# Side-chain swaps in an antibody Fv against a NifU domain protein

The target is the NIF system FeS cluster assembly NifU C-terminal domain-containing protein from unclassified Chloroflexota.

Target sequence: MEDRVEKIIDKVRPAFGVNIVELVTIRDGVVEVRVIPSACAAGISQETVLLLLEEQIKEEMPEIKEVVAVEA

Starting heavy (HC) and light (LC) variable domains, each numbered sequentially: VH: QVQLVQSGGEVKKPGASVKVSCKASGYTFLHSAISWVRQAPGQGLEWMGWILSNNIMKKYAQKVQGRVSMTIDTHTSTANMELRSLRSDDTAVYYCAKSNFNNSDSDGPFSLTVWGQGTTVTVSS VL: DVVMTQSPLSLPVTLGQPASISCRSSQSLDDSSRHTDLSWFQQRPGQSPRRLIYKTSNRDSGVPDRFSGSGSGTDFTLKISRVEAEDVGVYYCMQNKGLTFTFGGGTKVEIK

A model of the two together, with the target as the first chain:
Amino acid sequence: MEDRVEKIIDKVRPAFGVNIVELVTIRDGVVEVRVIPSACAAGISQETVLLLLEEQIKEEMPEIKEVVAVEA
Amino acid sequence: QVQLVQSGGEVKKPGASVKVSCKASGYTFLHSAISWVRQAPGQGLEWMGWILSNNIMKKYAQKVQGRVSMTIDTHTSTANMELRSLRSDDTAVYYCAKSNFNNSDSDGPFSLTVWGQGTTVTVSS
Amino acid sequence: DVVMTQSPLSLPVTLGQPASISCRSSQSLDDSSRHTDLSWFQQRPGQSPRRLIYKTSNRDSGVPDRFSGSGSGTDFTLKISRVEAEDVGVYYCMQNKGLTFTFGGGTKVEIK
Repeated sequence: MEDRVEKIIDKVRPAFGVNIVELVTIRDGVVEVRVIPSACAAGISQETVLLLLEEQIKEEMPEIKEVVAVEA
Repeated sequence: QVQLVQSGGEVKKPGASVKVSCKASGYTFLHSAISWVRQAPGQGLEWMGWILSNNIMKKYAQKVQGRVSMTIDTHTSTANMELRSLRSDDTAVYYCAKSNFNNSDSDGPFSLTVWGQGTTVTVSS
Repeated sequence: DVVMTQSPLSLPVTLGQPASISCRSSQSLDDSSRHTDLSWFQQRPGQSPRRLIYKTSNRDSGVPDRFSGSGSGTDFTLKISRVEAEDVGVYYCMQNKGLTFTFGGGTKVEIK
């Protein structure tokens, strides 16, 4: 399961701009990630990154209920 | 000046396909999405789908799923929407609209902040 | 499948008087706050739609302060405090839950 989510994150990583996204864990159909925003320039908000990632993961893995960010 | 300029109107027969293009200028195309919205004569607005400017992610409205294809040409900053197997009830004005994803986007993703001028597609025998 | 229902369908208004447009969603828009938004659009005769309000109550740049939005859950309202001749047109609400967009059926504002 974690390997599939990592492949999805890698596939859609260009849509995140300069944000770094790391898989933390998957529990009970919830994918927990860490989103590390760019320190320098305008980037895509954490809210947008989570929204895009959740849509792609649910498309490929219907068993996933949501994607949430954990504190860095 | 942020602009979306669409291709000209078209008359088609049932069963044909149509391709509507939407050329973007005046903003950073790479961090945006293009949505397509249509409006039948005398009717309301109907969302058809969106595509990210990187071609990686897209989503289509269920009503047109299977008949629509959306693409981006990043070299020309142009979004294209193709609708196949046209029916008379596909007669509408087709709009493109854009969203911005950068940090200055206080209005969230897919907010449809800039609209093209519309492209009239008429499907008649 | 979120359905947006607008009322009234047609709203004749006397110049200088207030107007109120209602939008109701078939599902609560509060249940997933990070990716759920209620917006209002204006379409003047012969023109492309223009966004007026985003996130329920925030006016877009250049939108007169006579326009205001409010609501939560399933019930949302667009108000025009003093209708002007340039406000003639059709007004649409829109929701974006799950990045699947649904417009209301529209409310035609006209001067009587």

All structures and binding outcomes here are computed predictions, not measurements.

1. What do HC His31Asn and HC Asn103Asp do to the starting design? Computed binding is essentially unchanged, so the start remains the incumbent. In CDR-H1, His31 only grazes the target and Asn31 makes no lasting contact. In CDR-H3, Asn103 hydrogen-bonds to the backbone of target Gly43, while Asp103 merely brushes it. The contacts leave unexplained why this costs nothing overall.

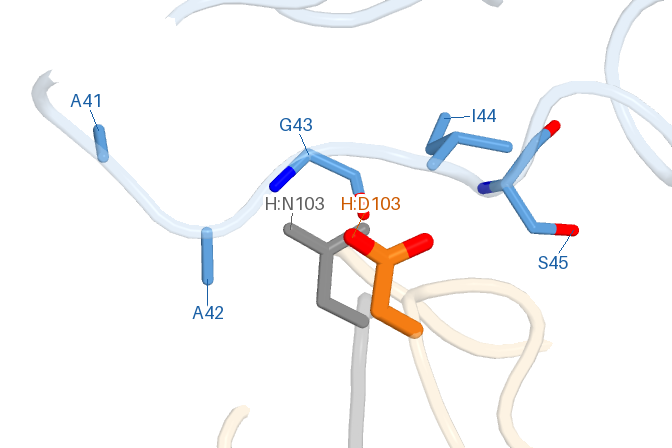
HC Asn103Asp beside target Ala41 to Ser45, with the old side chain gray, the new one orange and target residues blue. Here and below, any dashes link polar atoms that lie close in one sampled model; the text follows the consensus of the predictions, so the two can differ.

2. How do HC Met57Leu, Phe101Val and Phe110Lys fare with LC Gly98Ile? They are predicted to destabilize the complex, and no reliable pose emerges. In the incumbent, Met57 rests on target Val12 and Leu52, Phe101 on target Ile44 and Thr48, and Phe110 on target Leu52. Putting lysine against that nonpolar surface may be costly, though no swap is isolated.

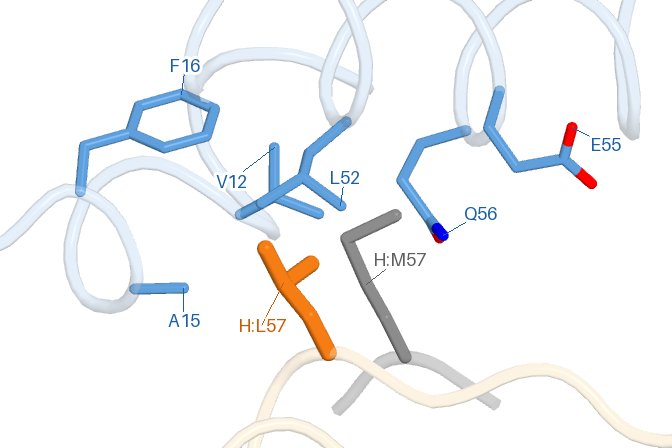
HC Met57Leu near target Val12, Ala15 and Leu52.

3. What follows from HC His31Trp, Leu52Trp, Lys59Tyr and Phe101His? Computed binding goes down, with no trustworthy placement of the antibody. Tyrosine cannot replace the salt bridge from HC Lys59 to target Glu55, and tryptophan may crowd the spot where HC Leu52 meets target Leu52.

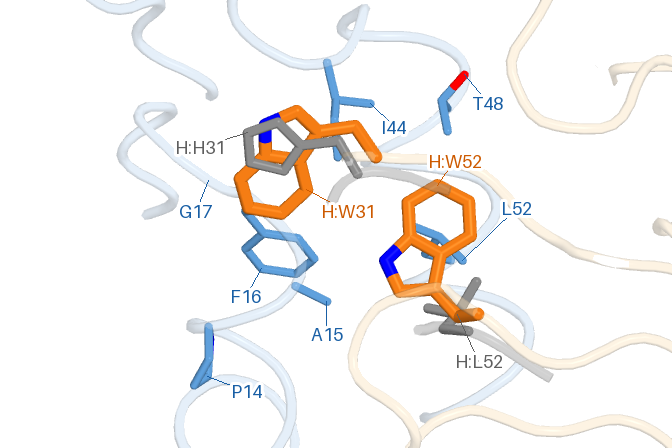
HC His31Trp and Leu52Trp near target Gly17, Ile44 and Leu52.

4. Suppose HC Ile56Trp and Phe110Trp join LC Ser33Gly and Leu99Phe? The calculation disfavors the set and leaves its pose uncertain. In the incumbent, HC Ile56 touches target Val12 and Pro14, HC Phe110 touches target Leu52, and LC Leu99 touches target Leu51 and Glu55. Enlarging them all may overfill the interface.

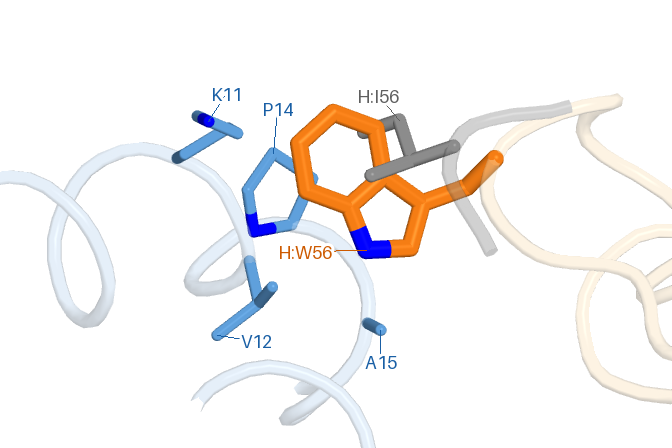
HC Ile56Trp near target Val12, Pro14 and Ala15.

5. What about HC Phe101Leu with LC Asp31Lys? The pair comes out ahead in the prediction and becomes the incumbent. Leu101 keeps phenylalanine's contacts with target Ile44 and Thr48, while its backbone gains hydrogen bonds to target Ser45 and Thr48. The smaller side chain may let CDR-H3 settle closer. LC Lys31 has no stable contact, although its charge could suit this acidic target.

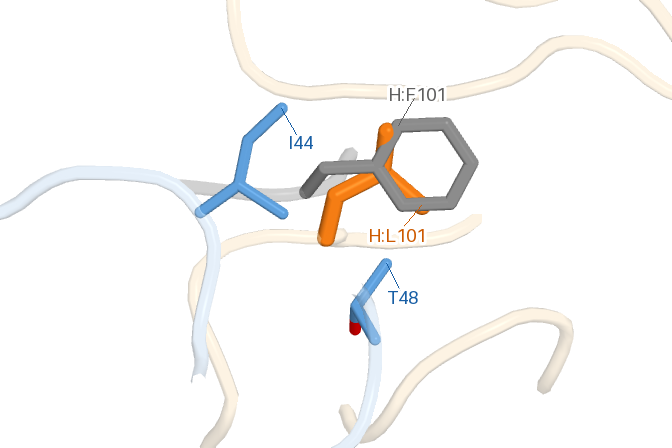
HC Phe101Leu against target Ile44 and Thr48.

6. How does the complex respond to HC His31Asn, Met57Ile and Asn102Gly? Computed binding goes up, and all three are kept. Asn31 now hydrogen-bonds to the backbone of target Ala42, which it did not do in step 1, so its role seems to depend on its surroundings. Ile57 in CDR-H2 retains target Val12 and Ala15 but lets go of target Leu52. Gly102, like the asparagine before it, only skims the target loop.

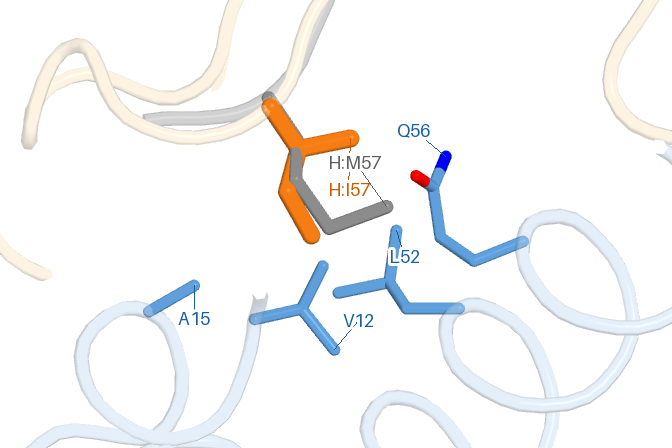
HC Met57Ile near target Val12, Ala15, Leu52 and Gln56.

7. What happens with HC Ser53Thr and LC Ser33Asn, Asp37Tyr and Gly98Glu? They are predicted to stabilize the complex and form the new incumbent. In CDR-L1, Tyr37 replaces an unengaged aspartate, lying against target Glu47 and Leu51 and hydrogen-bonding to that glutamate. In CDR-L3, Glu98 pairs with target Lys58. Thr53 and Asn33 make little or no contact. Elsewhere, HC Lys59 reaches target Glu59, and LC Lys31 takes over target Glu54 from LC Arg34. Better charge matching plausibly contributes.

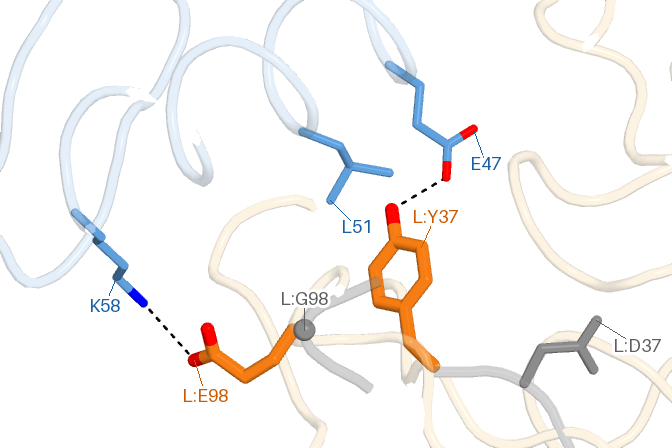
LC Asp37Tyr and Gly98Glu with target Glu47, Leu51 and Lys58.

8. Where do HC Trp50Phe and Leu52Phe lead alongside LC Tyr37Ser and Lys55Arg? The design comes out far behind in the prediction. HC Phe50 loses tryptophan's contact with target Leu52, and LC Ser37 loses all of tyrosine's interactions. HC Phe52 still touches target Leu52, and LC Arg55 preserves the salt bridge to target Glu47, so the shortened side chains are the likelier culprits.

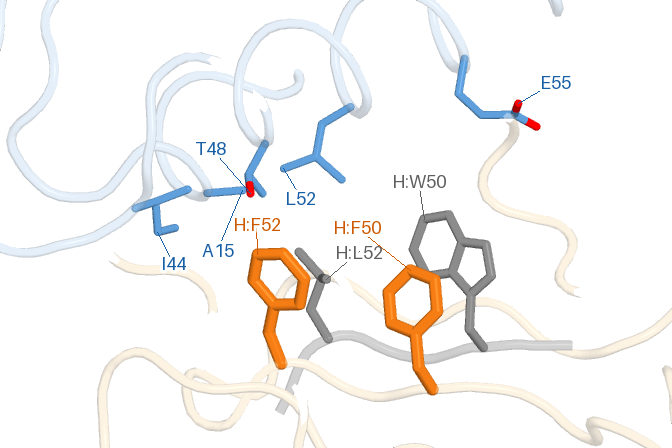
HC Leu52Phe and Trp50Phe near target Ile44, Thr48 and Leu52.

9. What is the effect of HC Asn31Trp with Trp50Val? It is computed to be unfavorable. Trp31 trades the hydrogen bond to target Ala42 for contact with target Gly17, and Val50 no longer reaches target Leu52. HC Leu101 also loses hydrogen bonds to target Ser45 and Thr48, suggesting that the disturbance spreads to CDR-H3.

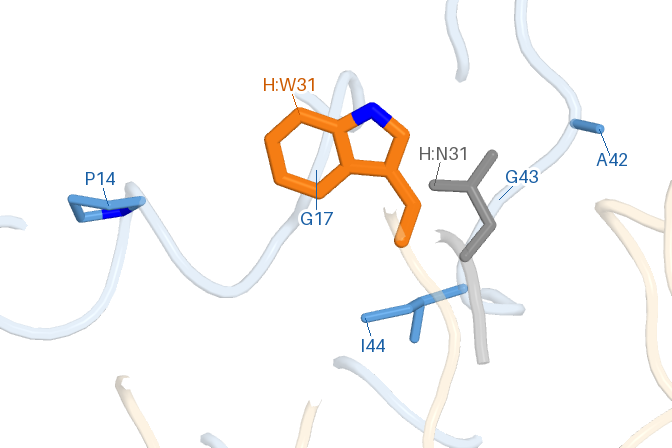
HC Asn31Trp near target Gly17 and Ala42, with the old binder laid onto the new pose.

10. How do HC Ile56Leu and Pro109Tyr compare with the incumbent? Computed binding goes down. Despite being the same size as isoleucine, Leu56 loses touch with target Pro14 and Ala15. Tyr109 keeps target Leu51 but shifts from target Glu47 to Thr48. Proline's rigidity may help shape CDR-H3.

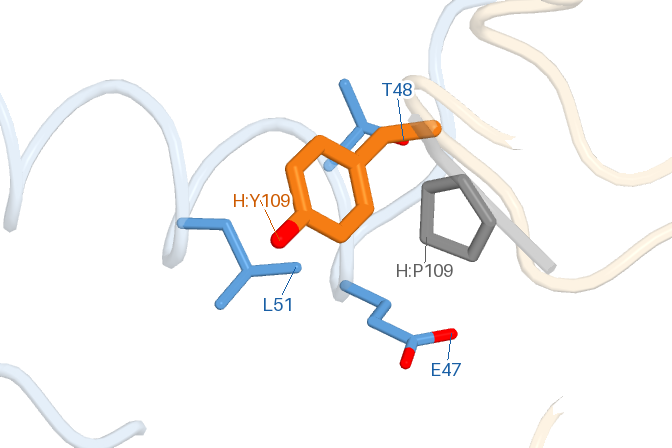
HC Pro109Tyr beside target Glu47, Thr48 and Leu51.

11. What if HC Asn31Gly and Ile57Leu accompany LC Tyr37Trp? The calculation disfavors them. HC Gly31 drops the bond to target Ala42, and HC Leu57 exchanges target Val12 and Gln56 for Leu52. LC Trp37 still touches target Glu47, but without the hydrogen bond or the contact with target Leu51. Nonpolar contact alone apparently does not replace these interactions.

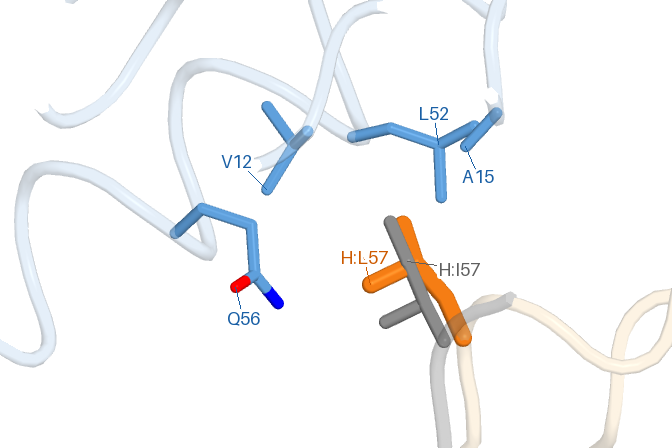
HC Ile57Leu near target Val12, Ala15, Leu52 and Gln56.

12. What results from HC Leu101Val and Pro109Ile plus LC Tyr37Phe and Leu99Val? They are predicted to destabilize the complex greatly. HC Val101 keeps its packing but loses the hydrogen bond to target Thr48, while HC Ile109 leaves target Glu47. LC Phe37 lacks the hydroxyl that bonds to that glutamate and also loses target Leu51. The shorter LC Val99 no longer meets target Leu52. These modest losses may add up.

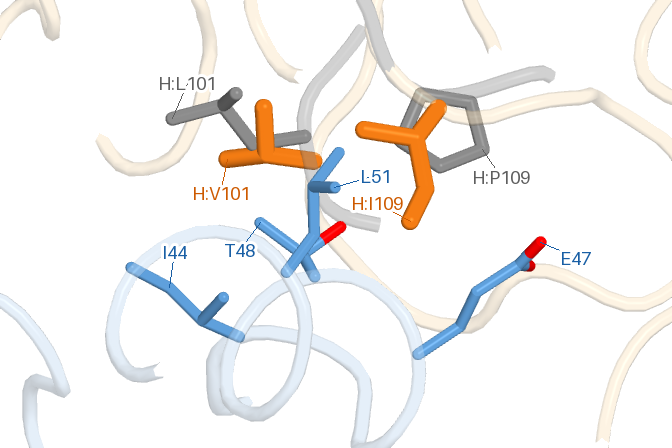
HC Leu101Val and Pro109Ile near target Ile44, Glu47, Thr48 and Leu51.

13. How do HC Leu52Met, Lys59Arg and Leu101Glu perform with LC Ser32His? Computed binding goes down sharply. HC Glu101 retains a hydrogen bond to target Ser45 but abandons target Ile44 and Thr48, a patch probably ill suited to a charge. HC Arg59 keeps target Glu55 and loses Glu59. HC Met52 adds target Ala15 and Ile44, and LC His32 keeps serine's bonds to target Glu66, yet the set still falls short.

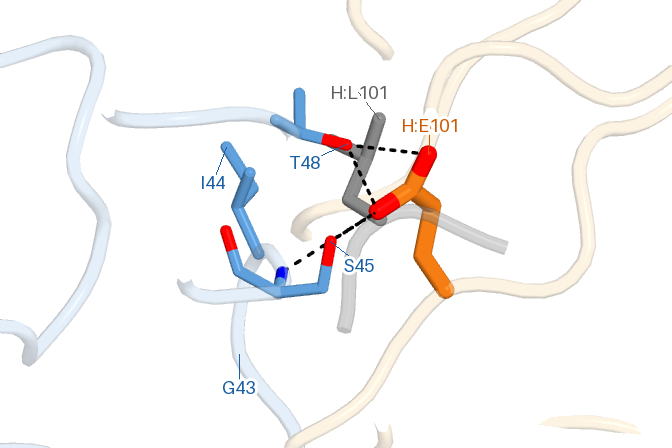
HC Leu101Glu near target Ile44, Ser45 and Thr48, with the old binder laid onto the new pose.

14. What do HC Trp50Tyr and Leu101Asn bring? The pair comes out behind in the prediction. Tyr50 maintains contact with target Leu52, whereas Asn101 gives up leucine's packing and backbone bonds and only grazes target Gly43. This suggests that position 101 needs nonpolar character as well as the appropriate size.

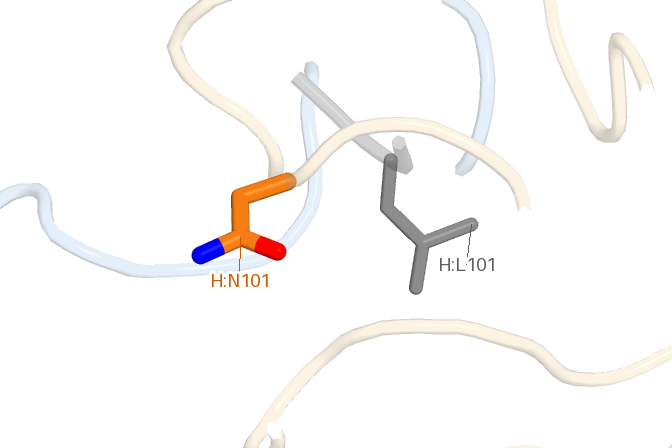
HC Leu101Asn, with the old binder laid onto the new pose and no target residue close enough to draw.

15. What comes of HC Ile57Tyr with LC Tyr37Lys? The combination is computed to be highly unfavorable. HC Tyr57 keeps target Val12 and Ala15 and adds a hydrogen bond to the backbone of target Lys11. LC Lys37 forms a salt bridge with target Glu47 but leaves target Leu51, as does LC Lys31. The new polar links apparently cannot offset the lost packing.

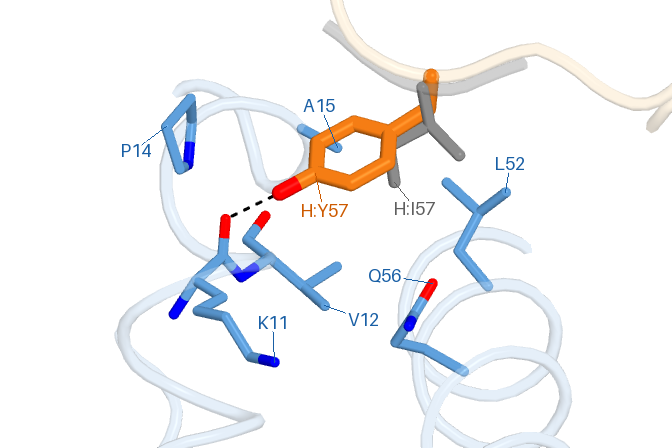
HC Ile57Tyr near target Lys11, Val12 and Ala15.

16. How is the incumbent affected by HC Pro109Tyr and LC Tyr37Asn? The swaps are disfavored by the calculation. HC Tyr109 this time preserves proline's contacts with target Glu47 and Leu51, but LC Asn37 holds neither residue. Losing the LC tyrosine is the more visible explanation, although the lost proline may matter too.

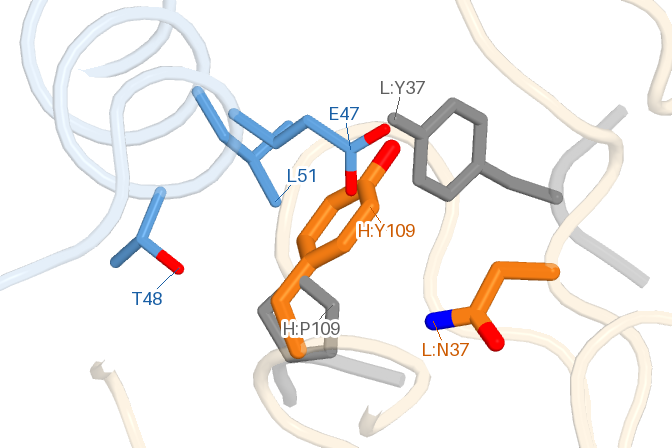
HC Pro109Tyr and LC Tyr37Asn near target Glu47, Thr48 and Leu51.

17. What about HC Gly108Ser with LC Asn96Thr? They come out ahead in the prediction and are kept. Neither CDR3 position has a lasting target contact before or after, though HC Asn31 newly touches target Ile44. An effect on loop shape is possible, but the contacts do not explain the gain.

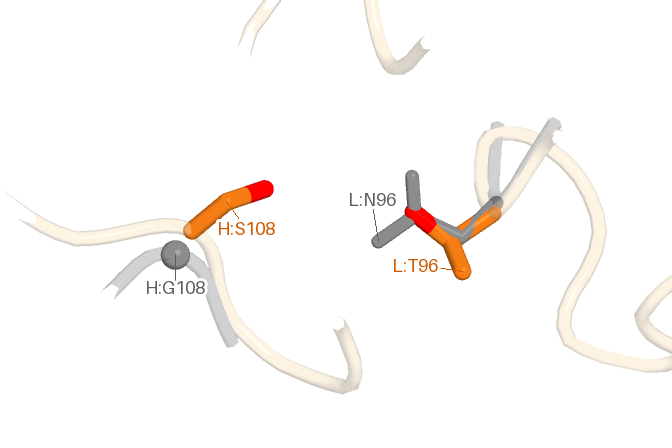
HC Gly108Ser and LC Asn96Thr, with no target residue close enough to draw.

The best design combines steps 5, 6, 7 and 17. Its computed binding is far above that of the start, with moderate confidence in the modelled interface.

Final sequence: VH: QVQLVQSGGEVKKPGASVKVSCKASGYTFLNSAISWVRQAPGQGLEWMGWILTNNIIKKYAQKVQGRVSMTIDTHTSTANMELRSLRSDDTAVYYCAKSNLGNSDSDSPFSLTVWGQGTTVTVSS VL: DVVMTQSPLSLPVTLGQPASISCRSSQSLDKSNRHTYLSWFQQRPGQSPRRLIYKTSNRDSGVPDRFSGSGSGTDFTLKISRVEAEDVGVYYCMQTKELTFTFGGGTKVEIK

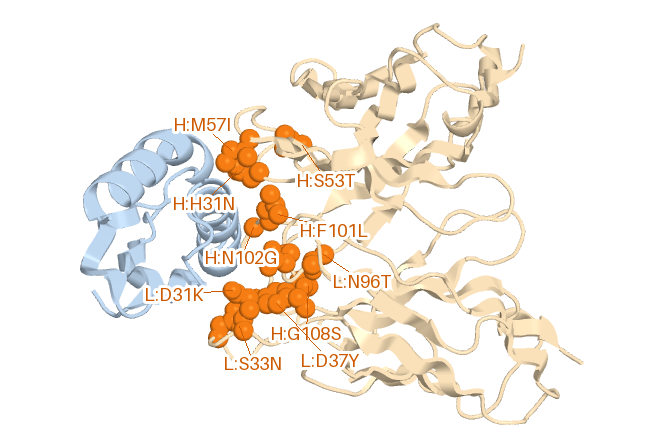
The whole final complex, with the target pale blue, the binder pale orange and side chains that differ from the start as orange spheres.

What does this target want from a binder? Since swaps came in groups, preferences at single positions are inferences. The predictions favor a nonpolar center: HC Trp50, Leu52, Pro109 and Phe110 and LC Leu99 covering target Leu51 and Leu52, with HC Ile56 and Ile57 over target Val12, Pro14 and Ala15. At the target loop from Ala42 to Ser45, they favor a hydrogen-bonding asparagine at HC 31 and leucine at HC 101, which combines packing with backbone bonds. At LC 37 they favor tyrosine, the only residue tried there that both hydrogen-bonds to target Glu47 and touches target Leu51.

Around the rim, the predictions favor complementary polar partners: HC Lys59 for target Glu55 and Glu59, LC Lys31 for target Glu54 and Glu66, LC Ser32 for target Glu66, LC Lys55 for target Glu47, and LC Glu98 for target Lys58. They weigh against polar side chains at HC 101, smaller ones at HC 50, replacing HC Pro109 or LC Tyr37, and crowding the nonpolar center with several larger aromatic rings at once.